# Minibinder variants against Caenorhabditis elegans glutathione peroxidase 2

Target, glutathione peroxidase 2: MASVHGITVKNAQGEDTPLSNYQGKVLIIVNVASQCGLTNSNYNQFKELLDVYKKDGLEVLAFPCNQFGGQEPSCEIDIAAFVADKFKFEPTLFQKIDVNGDNTAPLYKFLKQEKGGFLVDAIKWNFTKFLVGRDGHVIKRFSPTTEPKDMKKDIEAALQAKL

Starting binder: EETKEISKEGLKELLKSAKDFEAMDAFGDEKTGSIIVRAYKRDKNGKMRKITFLPNFDNNKEMGELMIEVLVVVDKSEERYFERLKQ

Predicted starting complex, target first:
């Protein structure tokens, strides 16, 4: 079965970060933007989910992306400061990436291949979510308009599964 | 299959008629940041036809606000599609 753990991404400082570091964790992988109408509700609700589930192994891996309405133009360090200041929590932020097109990051090529969209596999907009199990398997893809709180049943099921 | 330009007003009308299509989906164009809408409808011979709608307006604020409305309609179209498959 295919796993994200064989993939390396770059953190906000541009350093290689193997996703095998997250083996045994349940992951929410999400493309983010700071200037989107969905930003406030998503970040607030991710904080709420982490407040409850981080002790049980939940992580939120956020990938800034400027491909949807140009709503994430800032550099990674400024994005991290904005999120920490406004939402009072520190999600794991990674390097800004492309999620669609010729320069799609390897992680997102994998995610789209494992869990495609309804009729089109392309990422639809800011705040598309992928839930990844403890074994690195992609469990489910969620629409941008699915609120993080509405992922709770899927998150709980993933957290209870054995590795 | 065909590609059509669509005005802001035309897109709003398209969303109102979404259930007249077999399915509807949408995504952001990585090059322009604009909405792309794809709709599927059977022709008179039962063959599935794909129609791609490209907005002809370029106001990023209007586009971002409208995309949220589009996504709600697209999510409902997905629900209707899979409900039909269960029957």
């Amino acid at each position: 079965m295919a796993s994200v753990h064989g993939i390396t991404v770059k953190n906000a400082q541009g350093e290689d970060t193997p996703l095998s570091n997250y083996q045994g964790k349940v992951l929410i992988i999400v493309n983010v933007a700071s200037q989107c109408g969905l930003t406030n509700s998503n970040y607030n609700q991710f904080k709420e989910l982490l407040d409850v589930y981080k002790k049980d192994g939940l992580e939120v891996l956020a990938f800034p992306c400027n491909q949807f309405g140009g709503q994430e133009p800032s550099c990674e360090i400024d994005i991290a400061a904005f999120v920490a200041d406004k939402f009072k929590f520190e999600p794991t932020l990674f390097q800004k990436i492309d999620v669609n097109g010729d320069n799609t990051a390897p992680l997102y090529k994998f995610l789209k291949q494992e869990k495609g969209g309804f009729l089109v596999d392309a990422i639809k907009w800011n705040f598309t979510k992928f839930l990844v199990g403890r074994d690195g398997h992609v469990i489910k893809r969620f629409s941008p308009t699915t609120e993080p709180k509405d992922m709770k049943k899927d998150i709980e099921a993933a957290l209870q599964a054995k590795l | 299959e065909e590609t059509k330009e669509i005005s802001k007003e035309g897109l709003k009308e398209l969303l109102k008629s979404a259930k007249d299509f077999e399915a509807m989906d949408a995504f952001g164009d990585e090059k322009t940041g604009s909405i792309i809408v794809r709709a599927y409808k059977r022709d008179k011979n039962g063959k599935m036809r794909k129609i791609t709608f490209l907005p002809n307006f370029d106001n990023n604020k209007e586009m971002g606000e409208l995309m949220i409305e589009v996504l709600v309609v697209v999510d409902k179209s997905e629900e209707r599609y899979f409900e039909r498959l269960k029957q």

The site consisted mostly of target loops. Binder strand 2 ran beside target F118, L119, V120 and K124, and the following loop reached target Q67, N100 and G101. Binder helix 2 lay across target L38, W125, S143 to T145, and F118.

All structures and binding outcomes here came from computation, not measurement. Each mutant was built on the best design so far, the template, and its changes were dropped unless it ranked higher. Residues belong to the binder unless marked as the target's.

1. With D25E and E30Q in place, the binder was predicted to bind worse. D25 had hydrogen-bonded to the backbone of target L119 and V120 and formed a salt bridge with target K124, whereas E25 held no stable contact. Q30 retained only target N100. The longer acid may have fitted poorly, though neither change was tested alone.

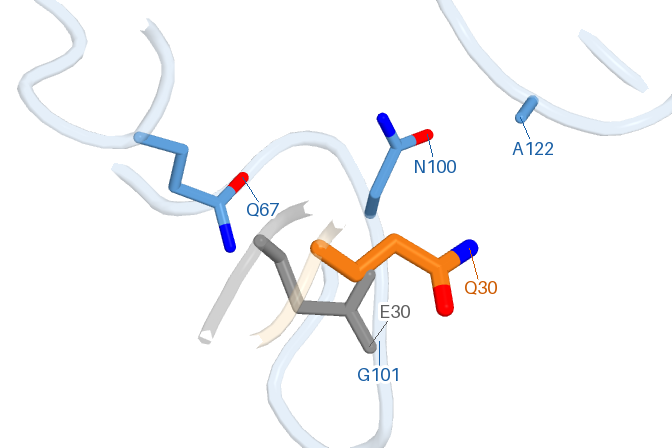
E30Q near target Q67, N100, G101 and A122, with the old side chain gray, the new one orange and target residues blue. Each close-up shows one of several predicted models, with close polar atoms joined by dashes; the description keeps to bonds found in a majority of the models.

2. The F27E and F82E changes enhanced predicted affinity, and this mutant became the template. E27 gave up target V120 and A122 but stayed against target K124, whose positive charge may have suited it. E82 only grazed target F118. Elsewhere, E30 gained a hydrogen bond to the target G101 backbone and I35 met target W125, while D25 lost its backbone bonds.

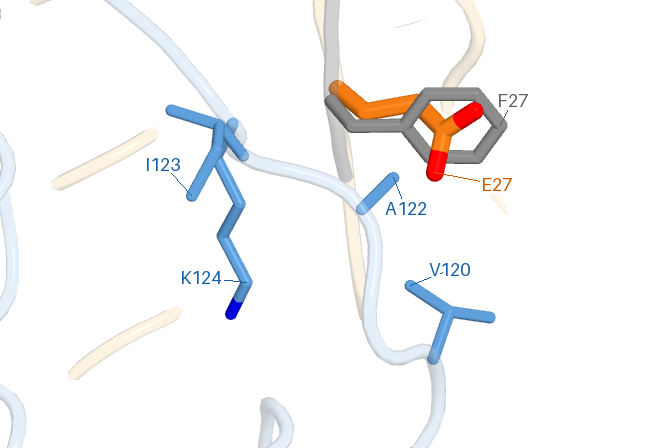
F27E beside target V120, A122, I123 and K124.

3. When S17A and E82Y were introduced, the template remained the better predicted binder. Position 17 stayed out of contact. Y82 rested against target F118 more fully than the glutamate had, but E30 lost its bond to target G101, a loss that may have outweighed the aromatic contact.

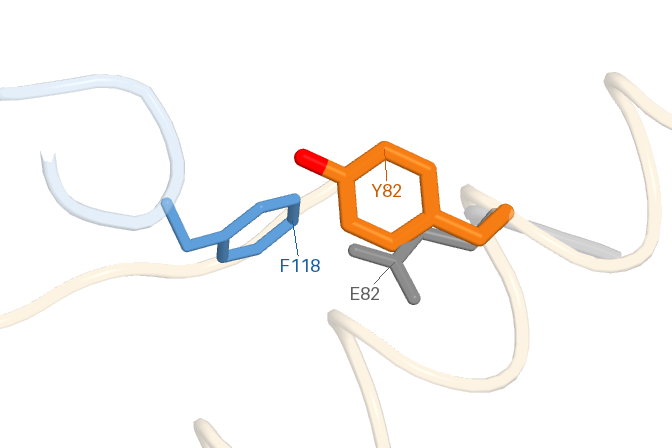
E82Y beside target F118.

4. With G64A and E78R, modelled binding was weaker. A64 skimmed target Q71 and W125 as glycine had, and R78 still touched target F118, while L71 lost target K124. A positive charge at 78 might have been unfavorable near that lysine.

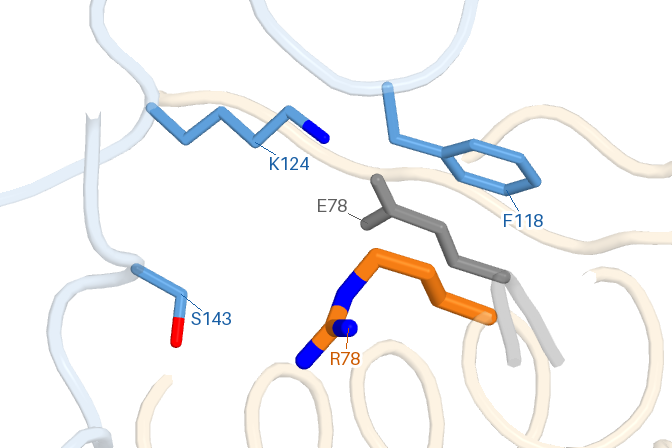
E78R with target F118, K124 and S143.

5. The E27D and V72Y changes sharply reduced predicted affinity. Both positions kept their partners, target K124 and T145 respectively. E30 lost target Q67 and its hydrogen bond to target G101, while G33 and N60 gained contact with target G69. These shifts did not explain so large a drop.

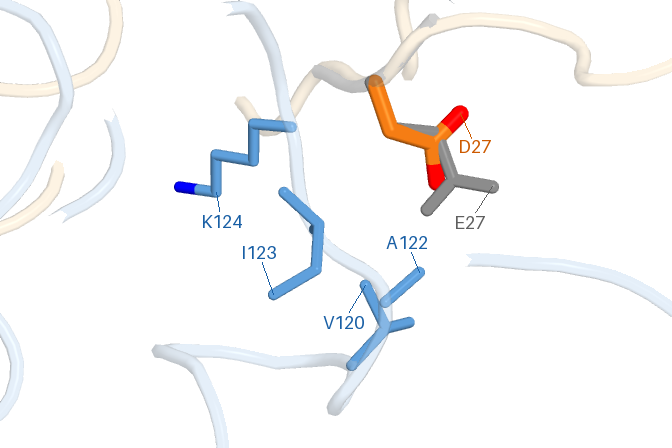
E27D beside target V120, A122, I123 and K124.

6. Once G28V and E82F went in, the template was outperformed in the prediction, and both changes were kept. V28 exchanged glycine's backbone hydrogen bond with target K124 for contact with target F68 and W125, rings well suited to a small hydrophobic neighbor. F82 again lay against target F118, and D25 regained its bonds to the target L119 and V120 backbone. Either change could have driven the gain.

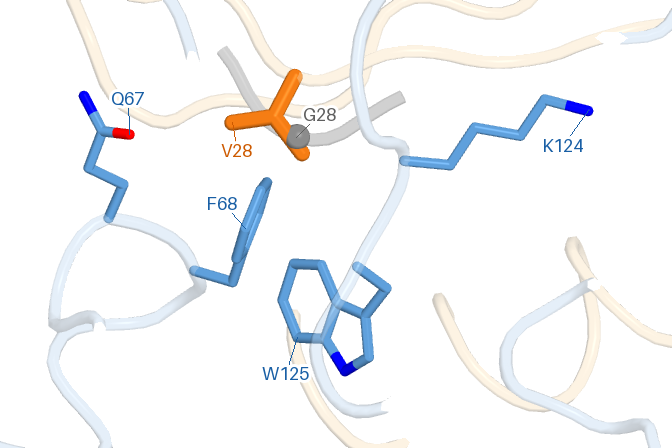
G28V among target Q67, F68, K124 and W125.

7. With E13K and E27F in place, the binder was expected to bind about as well as the template. Position 13 had no lasting contact before or after. F27 met target V120 just as E27 had, suggesting that a ring added little there.

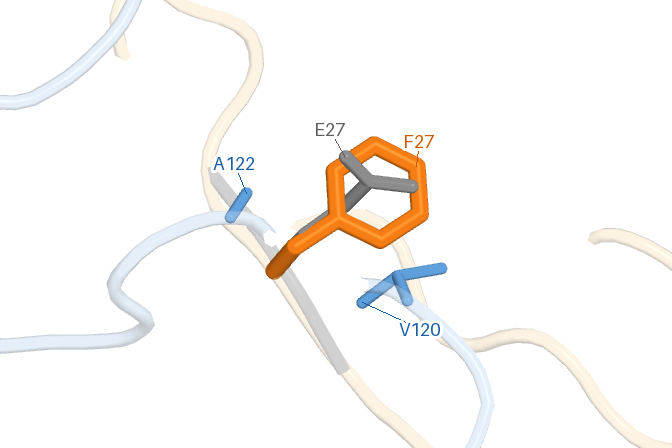
E27F beside target V120 and A122.

8. The V28F and E78M changes lowered computed affinity. F28 still touched target F68 and W125, and M78 kept target F118, but D25 lost both backbone bonds and A23 lost target F118. The larger ring may have displaced strand 2, although removing the charge at 78 could also have mattered.

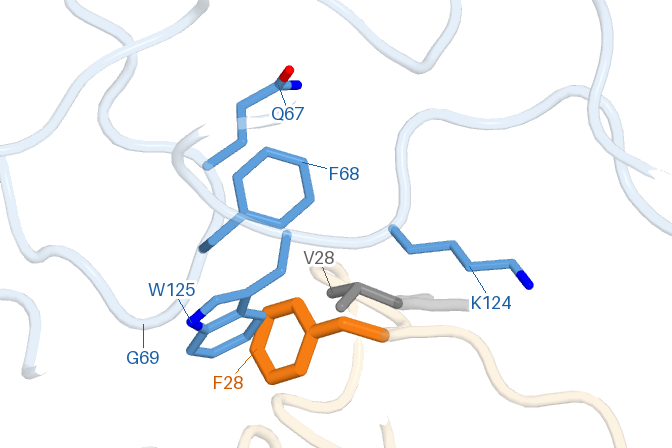
V28F among target Q67, F68, G69, K124 and W125.

9. When E30Q, K50R and V72K were introduced, the mutant roughly matched the template in predicted binding. Q30 left target G101 and hydrogen-bonded to target Q67, K72 made fuller contact with target T145, and position 50 remained off the interface. The added contacts brought no net advantage.

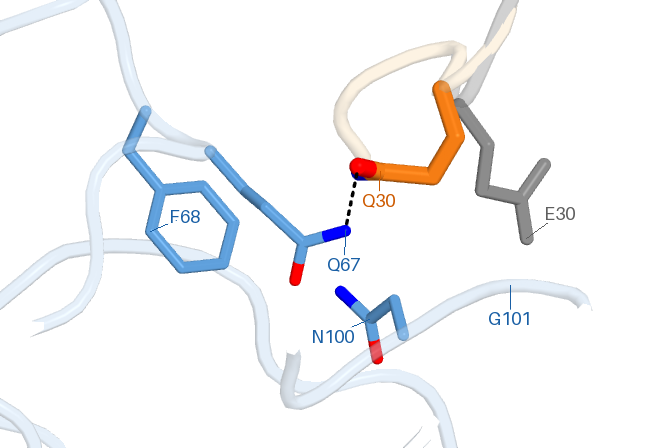
E30Q near target Q67, F68, N100 and G101.

10. With E30S, E78L and F82L, the binder was predicted to bind less well. The short S30 kept target N100 but lost target G101. L78 shifted from target F118 to target L119, while L82 stayed with target F118. D25 also lost its bond to the target L119 backbone, one of several possible causes.

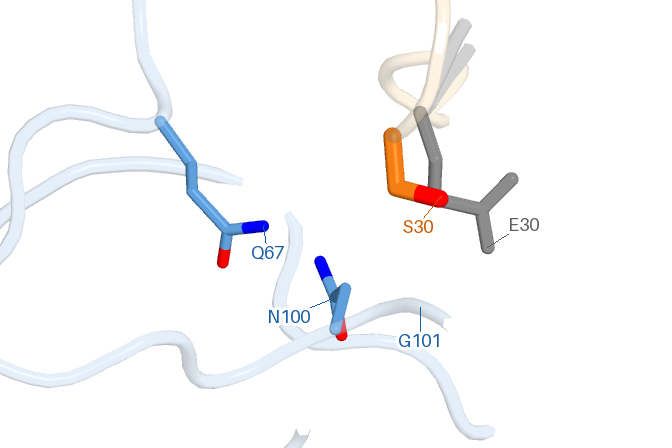
E30S near target Q67, N100 and G101.

11. The D75N and F82L changes slightly reduced modelled affinity. N75 preserved the hydrogen bonds to target S143 and T145, as an amide can also pair with hydroxyl groups. L82 no longer held target F118, which may explain the small cost, though the lost charge at 75 was not ruled out.

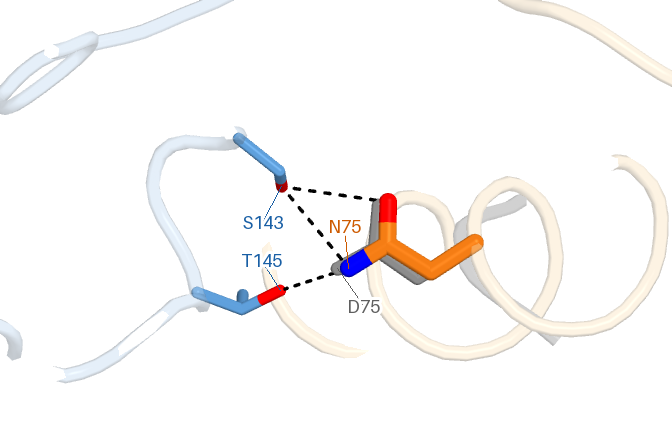
D75N beside target S143 and T145.

12. After E27W and Y81V, the template was still the better predicted binder, by a small margin. W27 touched only target V120, as glutamate had. V81 kept target F118, but A23 and F82 both lost it, suggesting a looser cluster around that ring.

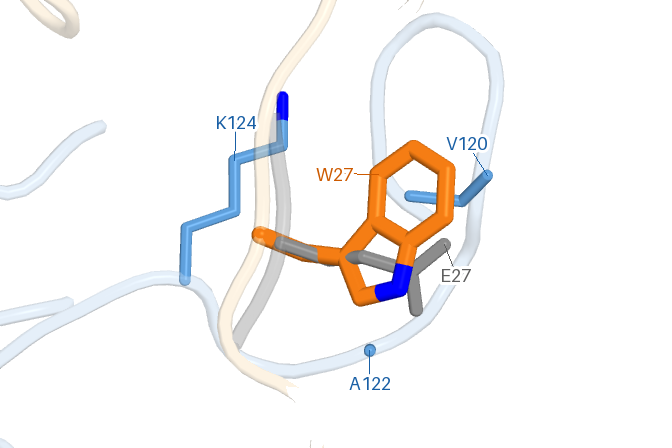
E27W beside target V120, A122 and K124.

13. With S7T, E30Q and R38L in place, predicted binding improved, and all three entered the template. Binder L38 settled against target V120, a nonpolar side chain that arginine had only brushed. Q30 traded target G101 for a hydrogen bond to target Q67, and position 7 stayed out of contact. Since mutant 9 had carried E30Q without a gain, R38L was a plausible contributor, but it was not isolated.

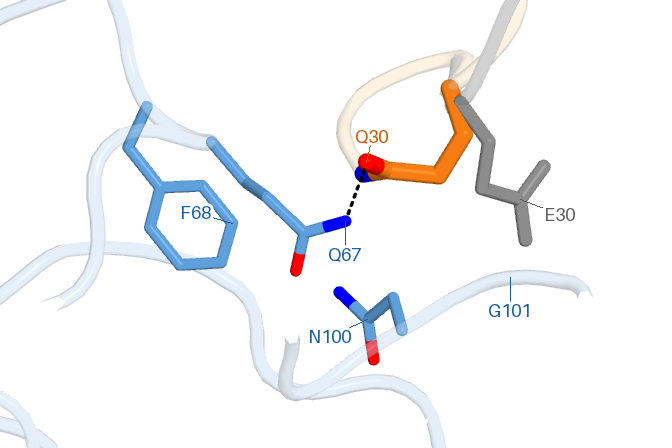
E30Q with target Q67, F68, N100 and G101.

14. The Q30L and N60T changes were about neutral for predicted affinity. L30 lay against target Q67 and N100 without the hydrogen bond, and T60 lost a marginal contact with target G69. That bond therefore seemed replaceable by close packing.

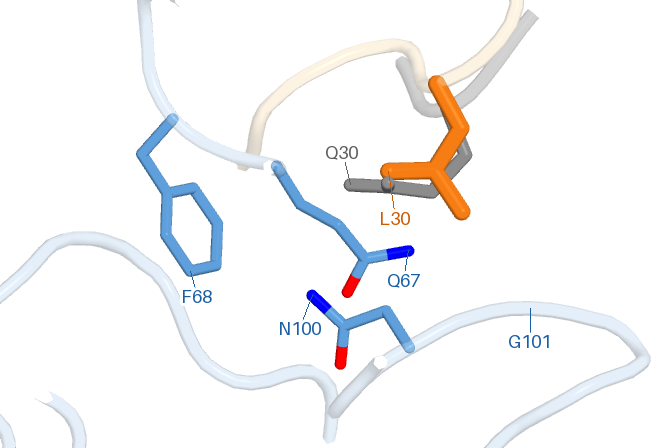
Q30L near target Q67, F68, N100 and G101.

15. When L71Y and V74W went in, the template was by far the better predicted binder. L71 had nestled among target K124, W125 and P144, with V74 at the edge of target K124. The mutant could not be placed reliably, so its contacts were unknown. Two bulky rings may have crowded this face of the helix.

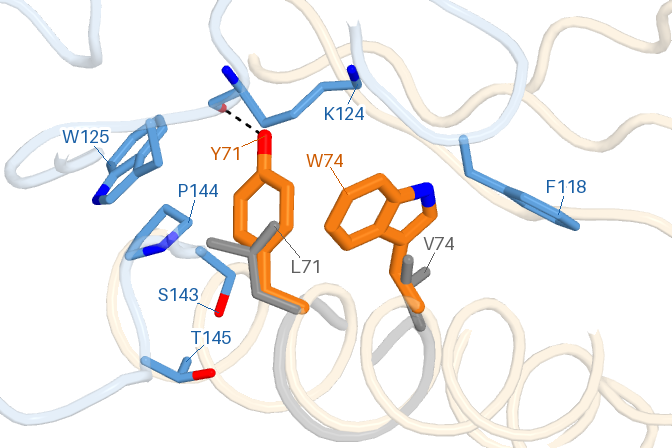
L71Y and V74W with target F118, K124, W125, S143, P144 and T145.

16. With E27W, L71N and E78L, computed binding was much weaker. N71 retained target P144 but lost target K124 and W125. W27 added target A122 and L78 kept target F118, although A23 and F82 lost that ring. A polar residue probably suited the hydrophobic patch at 71 poorly, but the other two changes had also appeared in lower-ranked mutants.

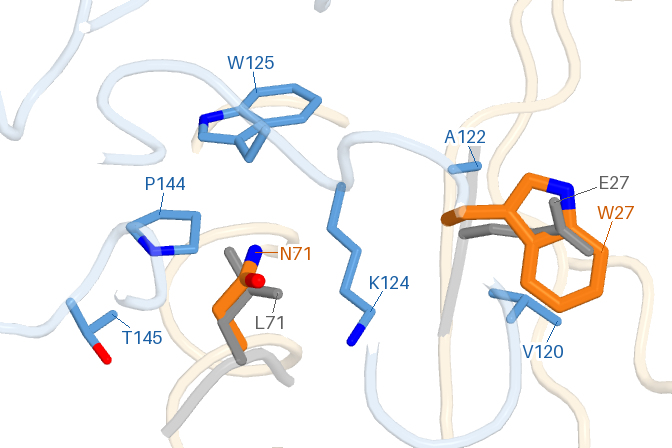
L71N and E27W with target V120, A122, K124, W125, P144 and T145.

17. The V28T and N60L changes reduced predicted affinity. T28 kept target F68 and gained a hydrogen bond to the target K124 backbone, but lost target W125. Position 60 remained marginal at target G69, and Q30 lost target Q67 and N100. The new polar bond apparently did not make up for these losses.

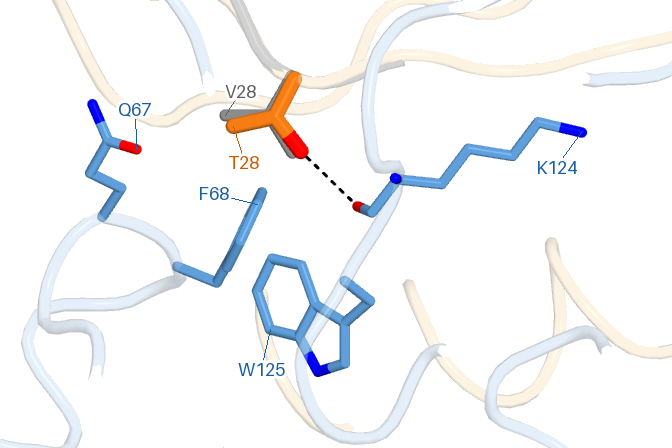
V28T among target Q67, F68, K124 and W125.

The best design overall was mutant 13, predicted to bind far better than the start. It carried S7T, F27E, G28V, E30Q and R38L, with position 82 back at phenylalanine.

Final binder: EETKEITKEGLKELLKSAKDFEAMDAEVDQKTGSIIVLAYKRDKNGKMRKITFLPNFDNNKEMGELMIEVLVVVDKSEERYFERLKQ

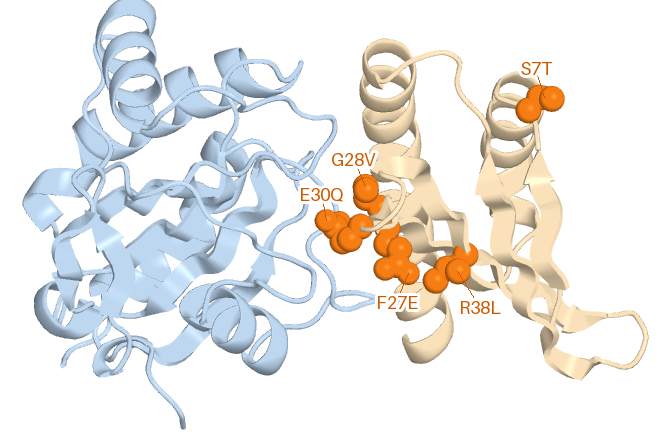
The final complex, with the target pale blue, the binder pale orange and side chains that differ from the start as orange spheres.

The predictions favored compact hydrophobic side chains around target W125: V28, which also met target F68, and L71, which also met target K124 and P144, supported by M63 and M67. Target F118 was surrounded by A23, E78, Y81 and F82, while binder L38 and Y40 covered target V120 and L119. The favored polar anchors were a short acid at 25, for target K124 and the nearby backbone, and a hydrogen-bonding residue at 75, for target S143 and T145. Position 27 accepted glutamate or phenylalanine, and position 30 glutamine or leucine.

Because changes always came in groups, the things to avoid remained inferences. The predictions disfavored mutants with a longer acid at 25, an aromatic or polar residue at 28, or a replacement for E78. The largest predicted losses came with E27D plus V72Y, and with mutants that exchanged L71 for a bulky or polar side chain.